Reading a nanobody interface on 2'-5' RNA ligase

The target, 2'-5' RNA ligase: MNTNYEVSEALFDYLLVVNPDVVVSKDVNRIRQFIATSLKDAAAITAPVYIPLFRSEFPQRFEDDFIDMVEAIAKRQSGFAIYTSRLEALKHADGRQSICVNVANPKPLMELHKSIMQCFDLKPQHFKPYMTVARGLDDAAIAKVLPALTQRLFVRSFNCHCLTLMRRPVTGGKYERVRDIVFGDIEHMTGSLFNYAA

The starting nanobody: QVQLVESGGGVVQPGRSLRLSCAASGFTALLSIMGWYRQAPGKQRELVASITSVSGRKNYADSVKGRFTISRDNSKNTMYLQMNSLKPEDTAVYYCAKFDPGYNGPLKVYWGQGTQVTVSS

Computed backbone of the complex, before any changes:
């Protein structure tokens, strides 16, 4: 028996994400409506549209230290464009699948993910950024909707200027926004925009 | 493997001082929380002080504020607890702890073996 938990605290599920712009969000929501109708499952479309970057479970008293570390990383990050390409299915460790939009230029997100992993002394893993359309689908649901979707390109772009930290109890439920963590280039990006005429 | 080794415990009279040390090894990560916990006979283990590995933010139990100081020497990978103005109620086994978040997985907690601090008149 593992008995070292006498001092354990309630854990929270923390999820660090990139949010797309309103135009991309609207287009993803249209695809979600198709999926919900096909599956008769409104729960598949209730989550916000985002690109997951990092997820960890820890007590709330660690939250500020995690934010401080991510802020240090973000301070050194320049803004960059994210380009999308197509829809695909991704299988997760629990056997459930997601329907996702690919990121055509994944390298900036992969490097950001790597920086976060290094801060936690976590060994490198394969990381593929994607924008979630629907999650938690079983094989039957995927077989029902995916063939109609794989013939569709989803070619869009949006700018990434911040990361959003979200939290929920480890027992599940909706994520709540905790903090937007702005890249250090917000001031630099603003200056660059003003200097276009120069 | 992460290993935590405490030292510096002992028997002292009220009002005296002790300095606990926790030598940490078996990791390269910058981001963690390390802390001191204590457990008196018949009581639950409680947080005494903690410090973040990067920002150096400190947190103290109300019962020790102003008397105890947590600190870190990054070059030696060692955490300290300076305990001043010791009281009999500080008598406990003091444990070093390290908390490491995982990726898509559970929090890992590492404990030292503990060092006894006894404050008696």
């Amino acid at each position: 028996m593992n008995t070292n938990y006498e001092v354990s605290e309630a854990l929270f599920d923390y999820l660090l994400v990139v949010n797309p712009d309103v135009v991309v969000s609207k287009d993803v929501n249209r695809i979600r409506q198709f999926i919900a109708t096909s599956l008769k499952d409104a729960a598949a479309i209730t989550a916000p549209v985002y690109i997951p970057l990092f997820r960890s479970e820890f007590p709330q008293r660690f939250e500020d230290d995690f934010i401080d570390m991510v802020e240090a990383i973000a301070k050194r990050q320049s803004g960059f464009a994210i380009y999308t390409s197509r829809l695909e299915a991704l299988k997760h460790a629990d056997g459930r699948q997601s329907i996702c939009v690919n990121v055509a230029n994944p390298k900036p997100l992969m490097e950001l993910h790597k920086s976060i992993m290094q801060c936690f002394d976590l060994k490198p893993q394969h990381f593929k950024p994607y924008m979630t359309v629907a999650r938690g689908l079983d094989d039957a649901a995927i077989a029902k909707v995916l063939p109609a979707l794989t013939q569709r390109l989803f070619v869009r772009s949006f700018n990434c200027h911040c990361l959003t930290l979200m939290r929920r109890p480890v027992t599940g439920g909706k994520y709540e926004r905790v903090r937007d963590i702005v890249f250090g280039d917000i001031e630099h990006m603003t200056g660059s925009l003003f200097n276009y005429a120069a | 493997q992460v290993q935590l080794v405490e030292s510096g415990g002992g028997v002292v009279q009220p009002g005296r001082s002790l300095r606990l040390s926790c030598a940490a090894s078996g990791f390269t990560a910058l981001l963690s929380i390390m802390g001191w916990y204590r457990q008196a006979p018949g009581k639950q283990r409680e947080l005494v002080a903690s410090i973040t590995s990067v920002s150096g933010r400190k947190n103290y139990a109300d019962s020790v504020k102003g008397r105890f100081t947590i600190s870190r020497d990054n070059s030696k990978n060692t955490m300290y607890l300076q305990m001043n103005s010791l009281k009999p109620e500080d008598t406990a086994v003091y444990y070093c702890a390290k908390f490491d978040p995982g990726y898509n997985g559970p929090l890992k907690v590492y404990w030292g073996q503990g060092t006894q601090v006894t404050v008696s008149s």

The site includes a helical surface where the target's acidic Asp65 and Asp68 lie beside nonpolar Met69, with Phe62, Cys119 and Phe120 nearby, and a strand running from Leu53 to Phe58. Initially, the binder's CDR1 and CDR2 loops meet the helical side, while CDR3 reaches the strand. Numbering is sequential along each chain and follows no antibody scheme. All structures here are computed, so every effect on binding is a prediction and not a measurement. Each candidate is made from the incumbent, the best design so far, and compared with it.

1. In what direction, if any, does R57Y move predicted binding? It stays about level, and the starting design remains the incumbent. Arg57 in CDR2 forms a salt bridge with target Asp68, whereas tyrosine finds no lasting partner. The bridge apparently contributes little in this setting.

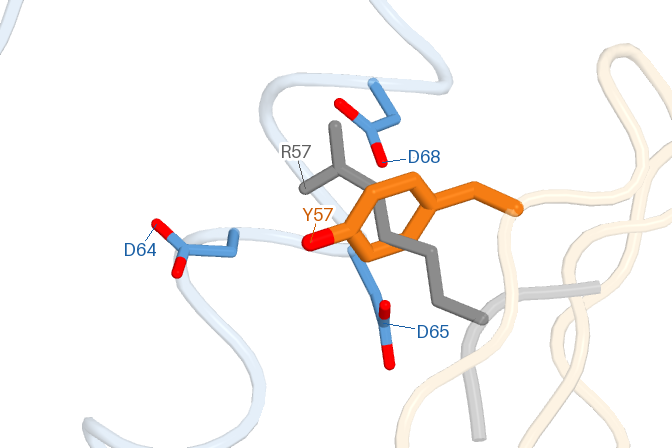
R57Y beside target Asp64, Asp65 and Asp68, with the old side chain in gray, the new one in orange and target residues in blue. In every panel, a dashed line is a polar contact in that particular model; the description keeps to bonds found in a majority of the models.

2. How would you describe the impact of S50G on modelled binding? Negligible, most likely, so serine stays. Ser50 in CDR2 only grazes target Arg61, and glycine makes no steady contact. Binder Leu107 and Val109 gain contact with target Tyr5, without a net benefit.

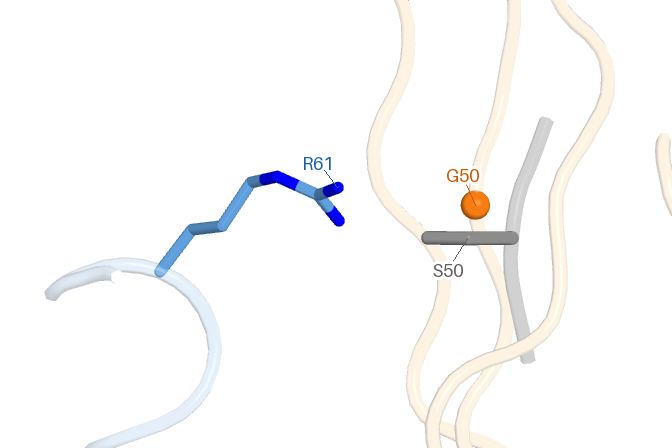
S50G, shown with target Arg61.

3. After I33D, does predicted binding go down? Yes, steeply, and the candidate is dropped. Ile33 in CDR1 rests against target Phe62, and with aspartate there the binder cannot be placed reliably. A likely reason is that a charge, costly to strip of water, replaces a nonpolar contact close to the target's acidic Asp65.

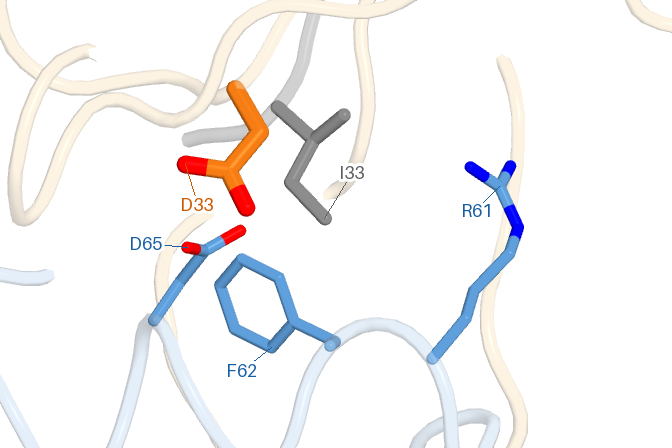
I33D laid onto the earlier design's pose, with target Arg61, Phe62 and Asp65.

4. Should we expect Y103I+P106N to leave binding intact, or change it? It is predicted to stay about the same, and the incumbent stands. In CDR3, Tyr103 lies against target Phe54, His113, Met117 and Gln125, while isoleucine meets Phe54, Met117 and Leu122. Binder Pro106 brushes target Glu57, and asparagine holds no contact there. As the pose shifts, binder Asn104 loses its hydrogen bonds to target Arg55, but binder Leu30 gains a backbone bond with target Cys119 and binder Leu31 reaches target Phe66. These gains and losses may cancel.

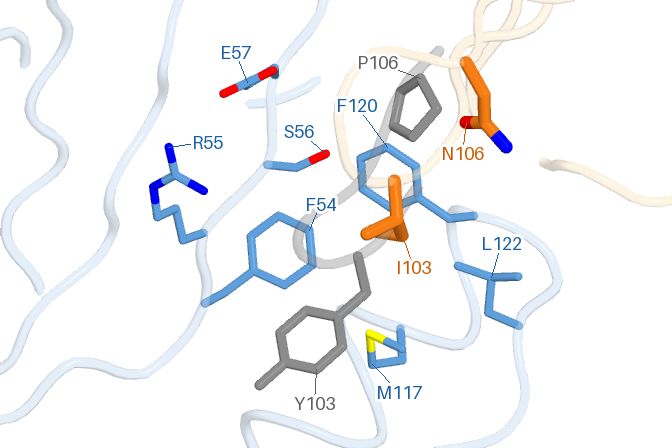
Y103I+P106N among target Phe54, Arg55, Ser56, Glu57, Met117, Phe120 and Leu122.

5. Does computed binding rise after G102Q? Yes, by a large margin, and this candidate becomes the incumbent. Glycine and glutamine at this CDR3 position both make a backbone hydrogen bond to target Ser56. The pose shifts, bringing binder Thr52 against target Phe62. The contacts hardly explain so large a gain, though replacing flexible glycine may steady the loop.

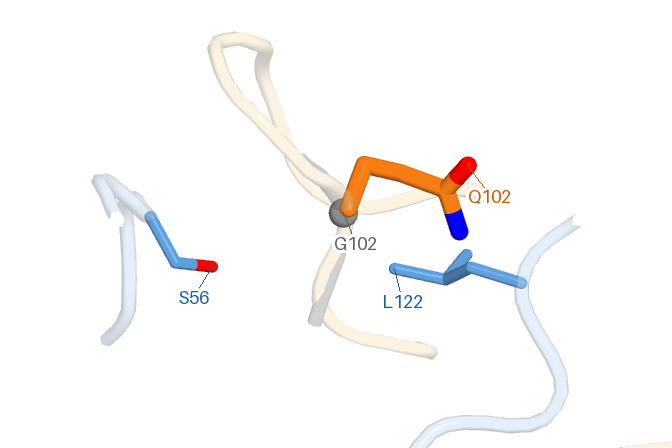
G102Q, shown with target Ser56 and Leu122.

6. Which way, if at all, does F99Y move predicted binding? Downward, so the incumbent holds. Phe99 in CDR3 just reaches target Tyr5, whereas tyrosine settles against target Phe62. Meanwhile, binder Thr52 and Arg57 lose their contacts with target Arg61. The added hydroxyl may be awkward to accommodate near a nonpolar ring, disturbing neighbouring contacts.

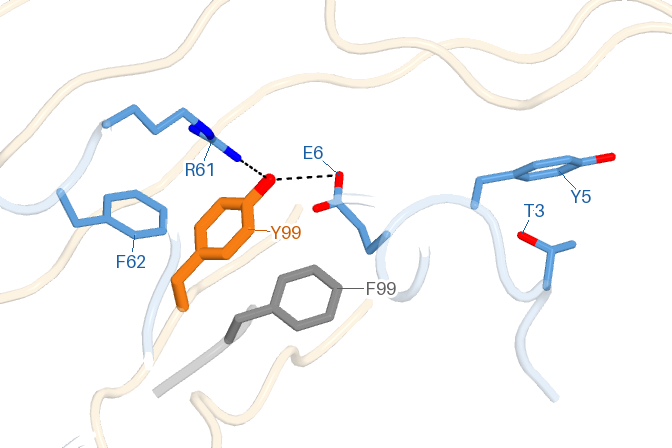
F99Y among target Thr3, Tyr5, Glu6, Arg61 and Phe62.

7. What is the impact of T52W on modelled binding? Negative, most likely, and it is not kept. Thr52 in CDR2 sits against target Arg61 and Phe62, while tryptophan meets target Met69 in a shifted pose. Binder Arg57 gains salt bridges to target Asp65 and Asp68, but binder Ala29 and Leu31 leave target Phe120, and binder Ile33 leaves target Pro59. The bulky ring seems to cost more in CDR1 packing than the new contacts repay.

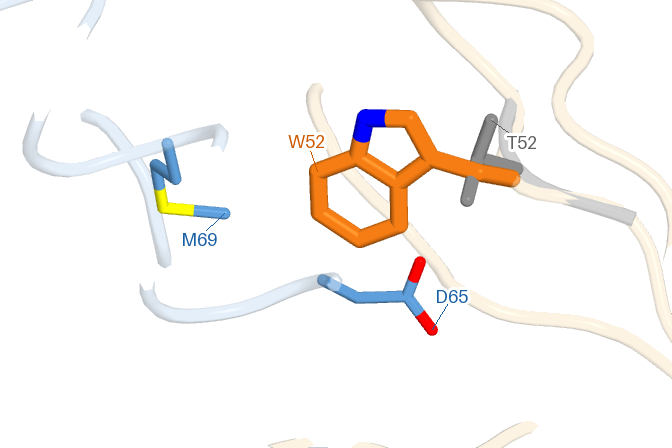
T52W with target Asp65 and Met69, the old binder laid onto the new pose.

8. Would T52N leave expected binding intact, or change it? It changes it for the better, giving a new incumbent. Asparagine trades threonine's contacts with target Arg61 and Phe62 for hydrogen bonds to the backbone and side chain of target Asp65. The pose shifts, and binder Ile33 moves from target Pro59 to Asp65 and Met69. Binder Tyr37 gains a hydrogen bond to target Arg61 as binder Ser50 loses its own. A compact, neutral hydrogen bond donor plausibly suits this acidic helix.

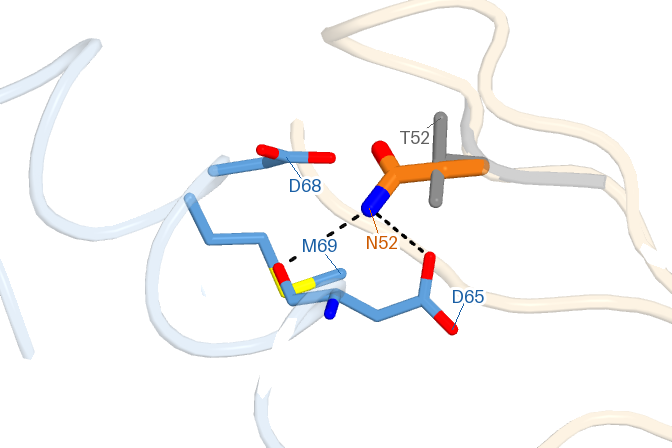
T52N with target Asp65, Asp68 and Met69, the old binder laid onto the new pose.

9. Does predicted binding fall after N52D? Yes, sharply, so asparagine stays. Aspartate has nearly the same shape, but it cannot donate the amide's hydrogen bonds, and it puts a negative charge close to target Asp65 and Asp68. Repulsion and lost bonding are the probable causes. A new salt bridge from binder Arg57 to target Asp65 does not make up the loss.

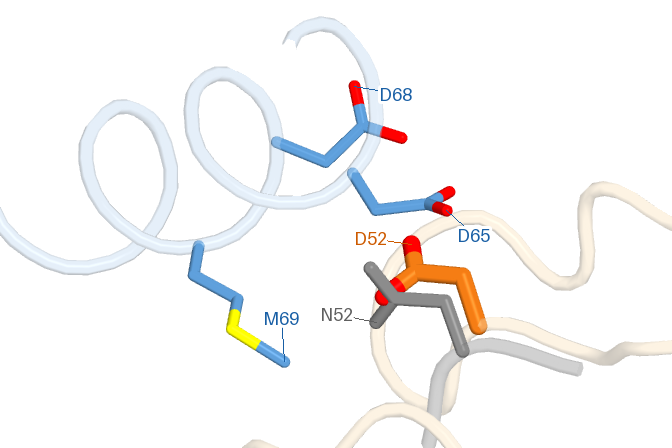
N52D beside target Asp65, Asp68 and Met69.

10. Does S32Y raise computed binding? Yes, and the mutation is carried forward. Both serine and tyrosine at this CDR1 position only skim target Met69, so direct contact does not explain the gain. Elsewhere, binder Leu30 forms a backbone hydrogen bond with target Cys119, and binder Val54 settles against target Met69 and Ala72. The ring may act indirectly by positioning the loops.

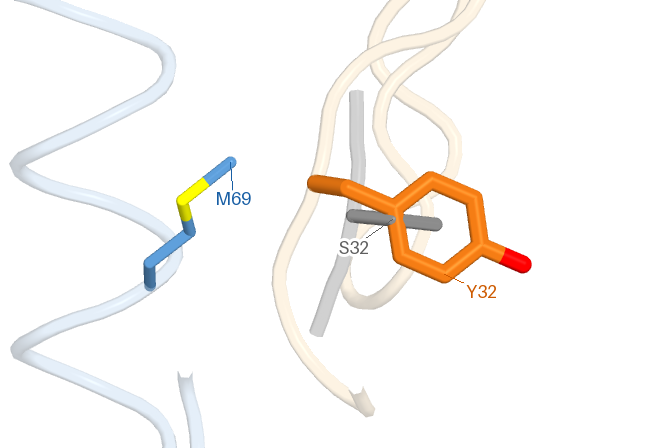
S32Y, shown with target Met69.

11. In what direction, if any, does I33V shift predicted binding? It stays about where it is, and isoleucine is retained. Binder Ile33 touches target Phe62, Asp65 and Met69, and the shorter valine gives up only Met69. Contacts appear elsewhere, including binder Ala29 against target Phe120. A smaller branched, nonpolar side chain seems sufficient here.

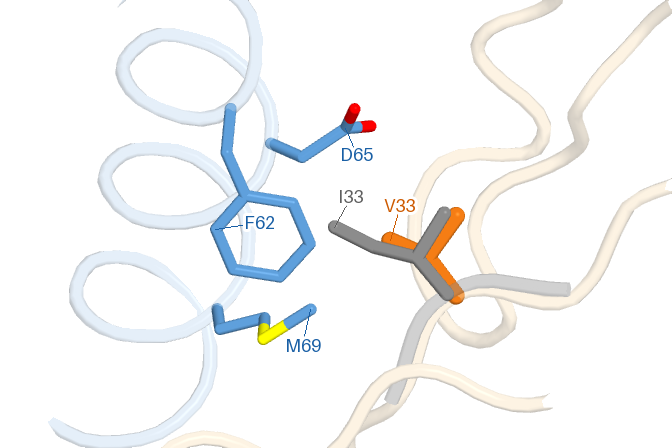
I33V beside target Phe62, Asp65 and Met69.

12. How would you judge the effect of I33H+Y103Q on modelled binding? Most likely negative, and neither mutation is kept. Binder His33 stays against target Phe62 and hydrogen bonds to Asp65, but lacks isoleucine's contact with Met69. Binder Gln103 retains target Phe54 and Met117 while losing His113 and Gln125. Although binder Tyr32 gains contacts, Leu30 loses its bond to target Cys119 and binder Leu31 leaves target Met69 and Ile73. Greater polarity at either packing position could be responsible, and this candidate cannot separate them.

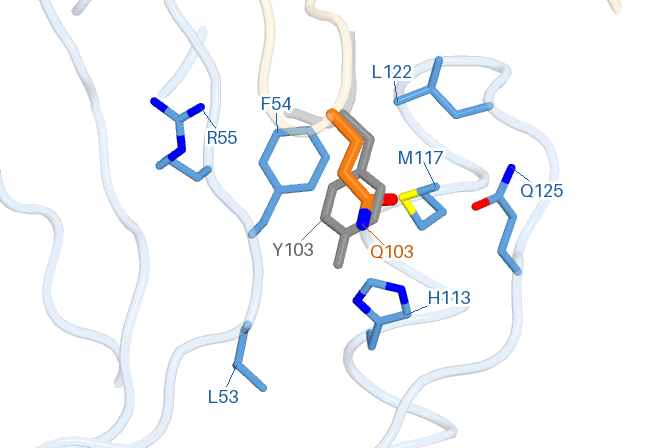
Y103Q among target Leu53, Phe54, Arg55, His113, Met117, Leu122 and Gln125.

13. After F99L+G105D, does predicted binding go down? No, it goes up, and both CDR3 mutations enter the incumbent. Binder Phe99 by now lies against target Phe62, and leucine does the same. Binder Asp105 keeps glycine's backbone hydrogen bond with target Glu57. The binder's Tyr37, Leu47 and Arg57 gain contact with target Val7, Phe62 and Asp65 respectively, while its Thr28 loses a hydrogen bond to target Asp121. Leucine may fit more easily, or removing glycine may stiffen the loop, but neither can be credited alone.

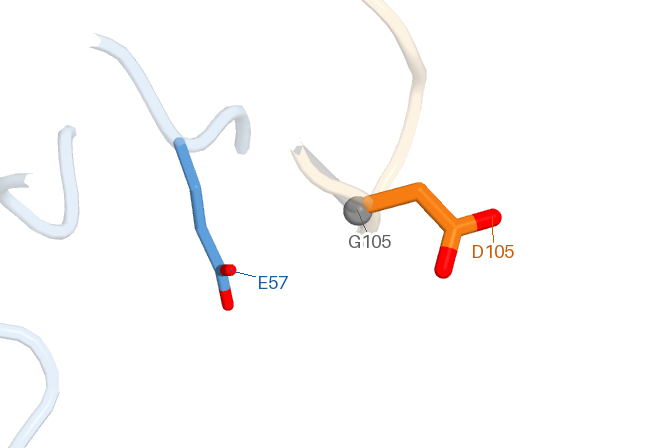
G105D, shown with target Glu57.

14. Should we expect K108Q to preserve binding, or alter it? The prediction leaves it essentially intact, and lysine stays. Lys108 in CDR3 lightly brushes target Thr3 and Asn4, whereas glutamine rests against Thr3 and hydrogen bonds to its backbone. Binder Thr28 also regains its bond to target Asp121. These bonds may do little more than replace bonds to water.

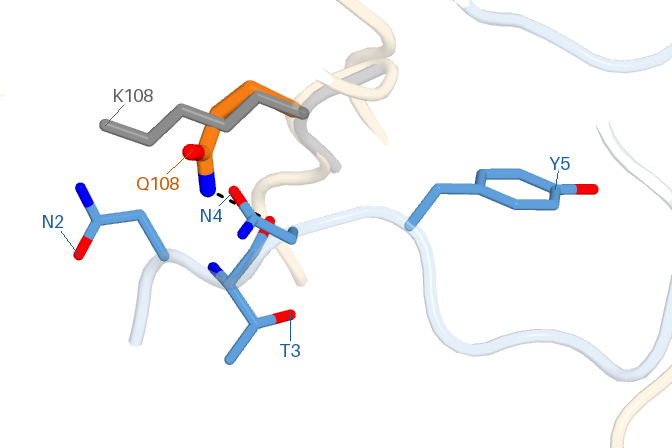
K108Q beside target Asn2, Thr3, Asn4 and Tyr5.

15. Does computed binding rise after D105R? No, it stays roughly flat, and the incumbent is unchanged. Either residue at this CDR3 position bonds with target Glu57, backbone to backbone. Since reversing the charge makes so little difference, aspartate's charge is unlikely to explain the gain from F99L+G105D.

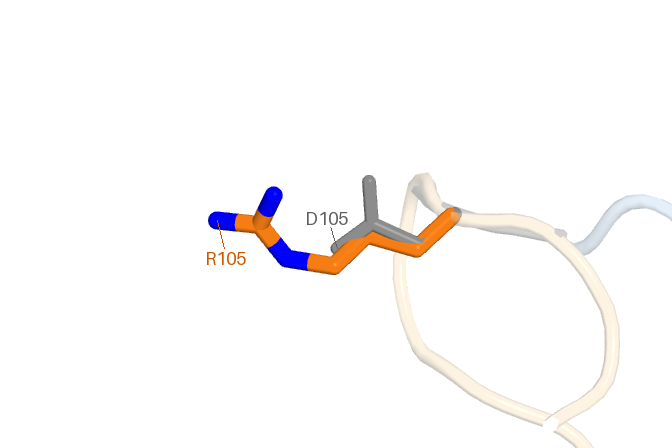
D105R, with no target residue close enough to be drawn.

The best design in the series is candidate 13, which carries S32Y+T52N+F99L+G102Q+G105D and is predicted to bind far better than the start.

Its sequence: QVQLVESGGGVVQPGRSLRLSCAASGFTALLYIMGWYRQAPGKQRELVASINSVSGRKNYADSVKGRFTISRDNSKNTMYLQMNSLKPEDTAVYYCAKLDPQYNDPLKVYWGQGTQVTVSS

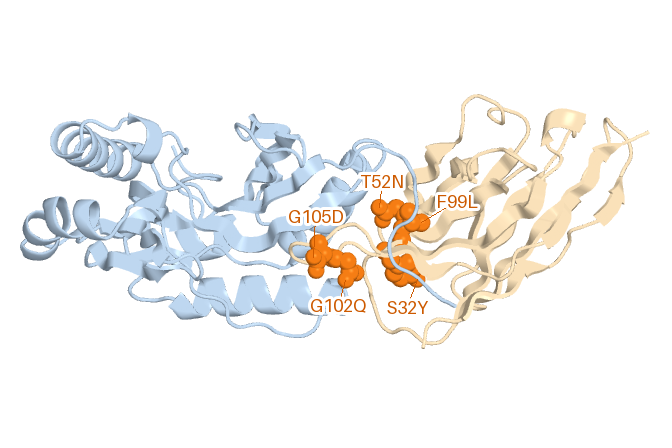
The whole final complex, with the target in pale blue, the binder in pale orange and the side chains that differ from the start as orange spheres.

What does this target want from a binder? The predictions favor nonpolar side chains over its Phe62, Met69 and Phe120 surface, supplied by binder Leu31, Ile33, Leu99 and Pro101. Valine serves about as well at position 33. Facing target Asp65, they favor a small, neutral donor at binder position 52, where asparagine is the best residue tried. Tyrosine is preferred to serine at binder position 32, despite little direct contact.

Along the target's Arg55 to Glu57 strand, the favored design makes backbone hydrogen bonds through its Gln102, Asn104, Asp105 and Leu107, while its Tyr103 covers target Phe54 and Met117. In the binder, glutamine is strongly favored over glycine at 102, and either charge is tolerated at 105.

Above all, the predictions argue against aspartate at binder positions 33 and 52, near the acidic helix. They also disfavor tryptophan at 52, tyrosine at 99, and the combination of His33 with Gln103. An added salt bridge or hydrogen bond does not ensure better predicted binding, so weigh it against whatever packing is lost.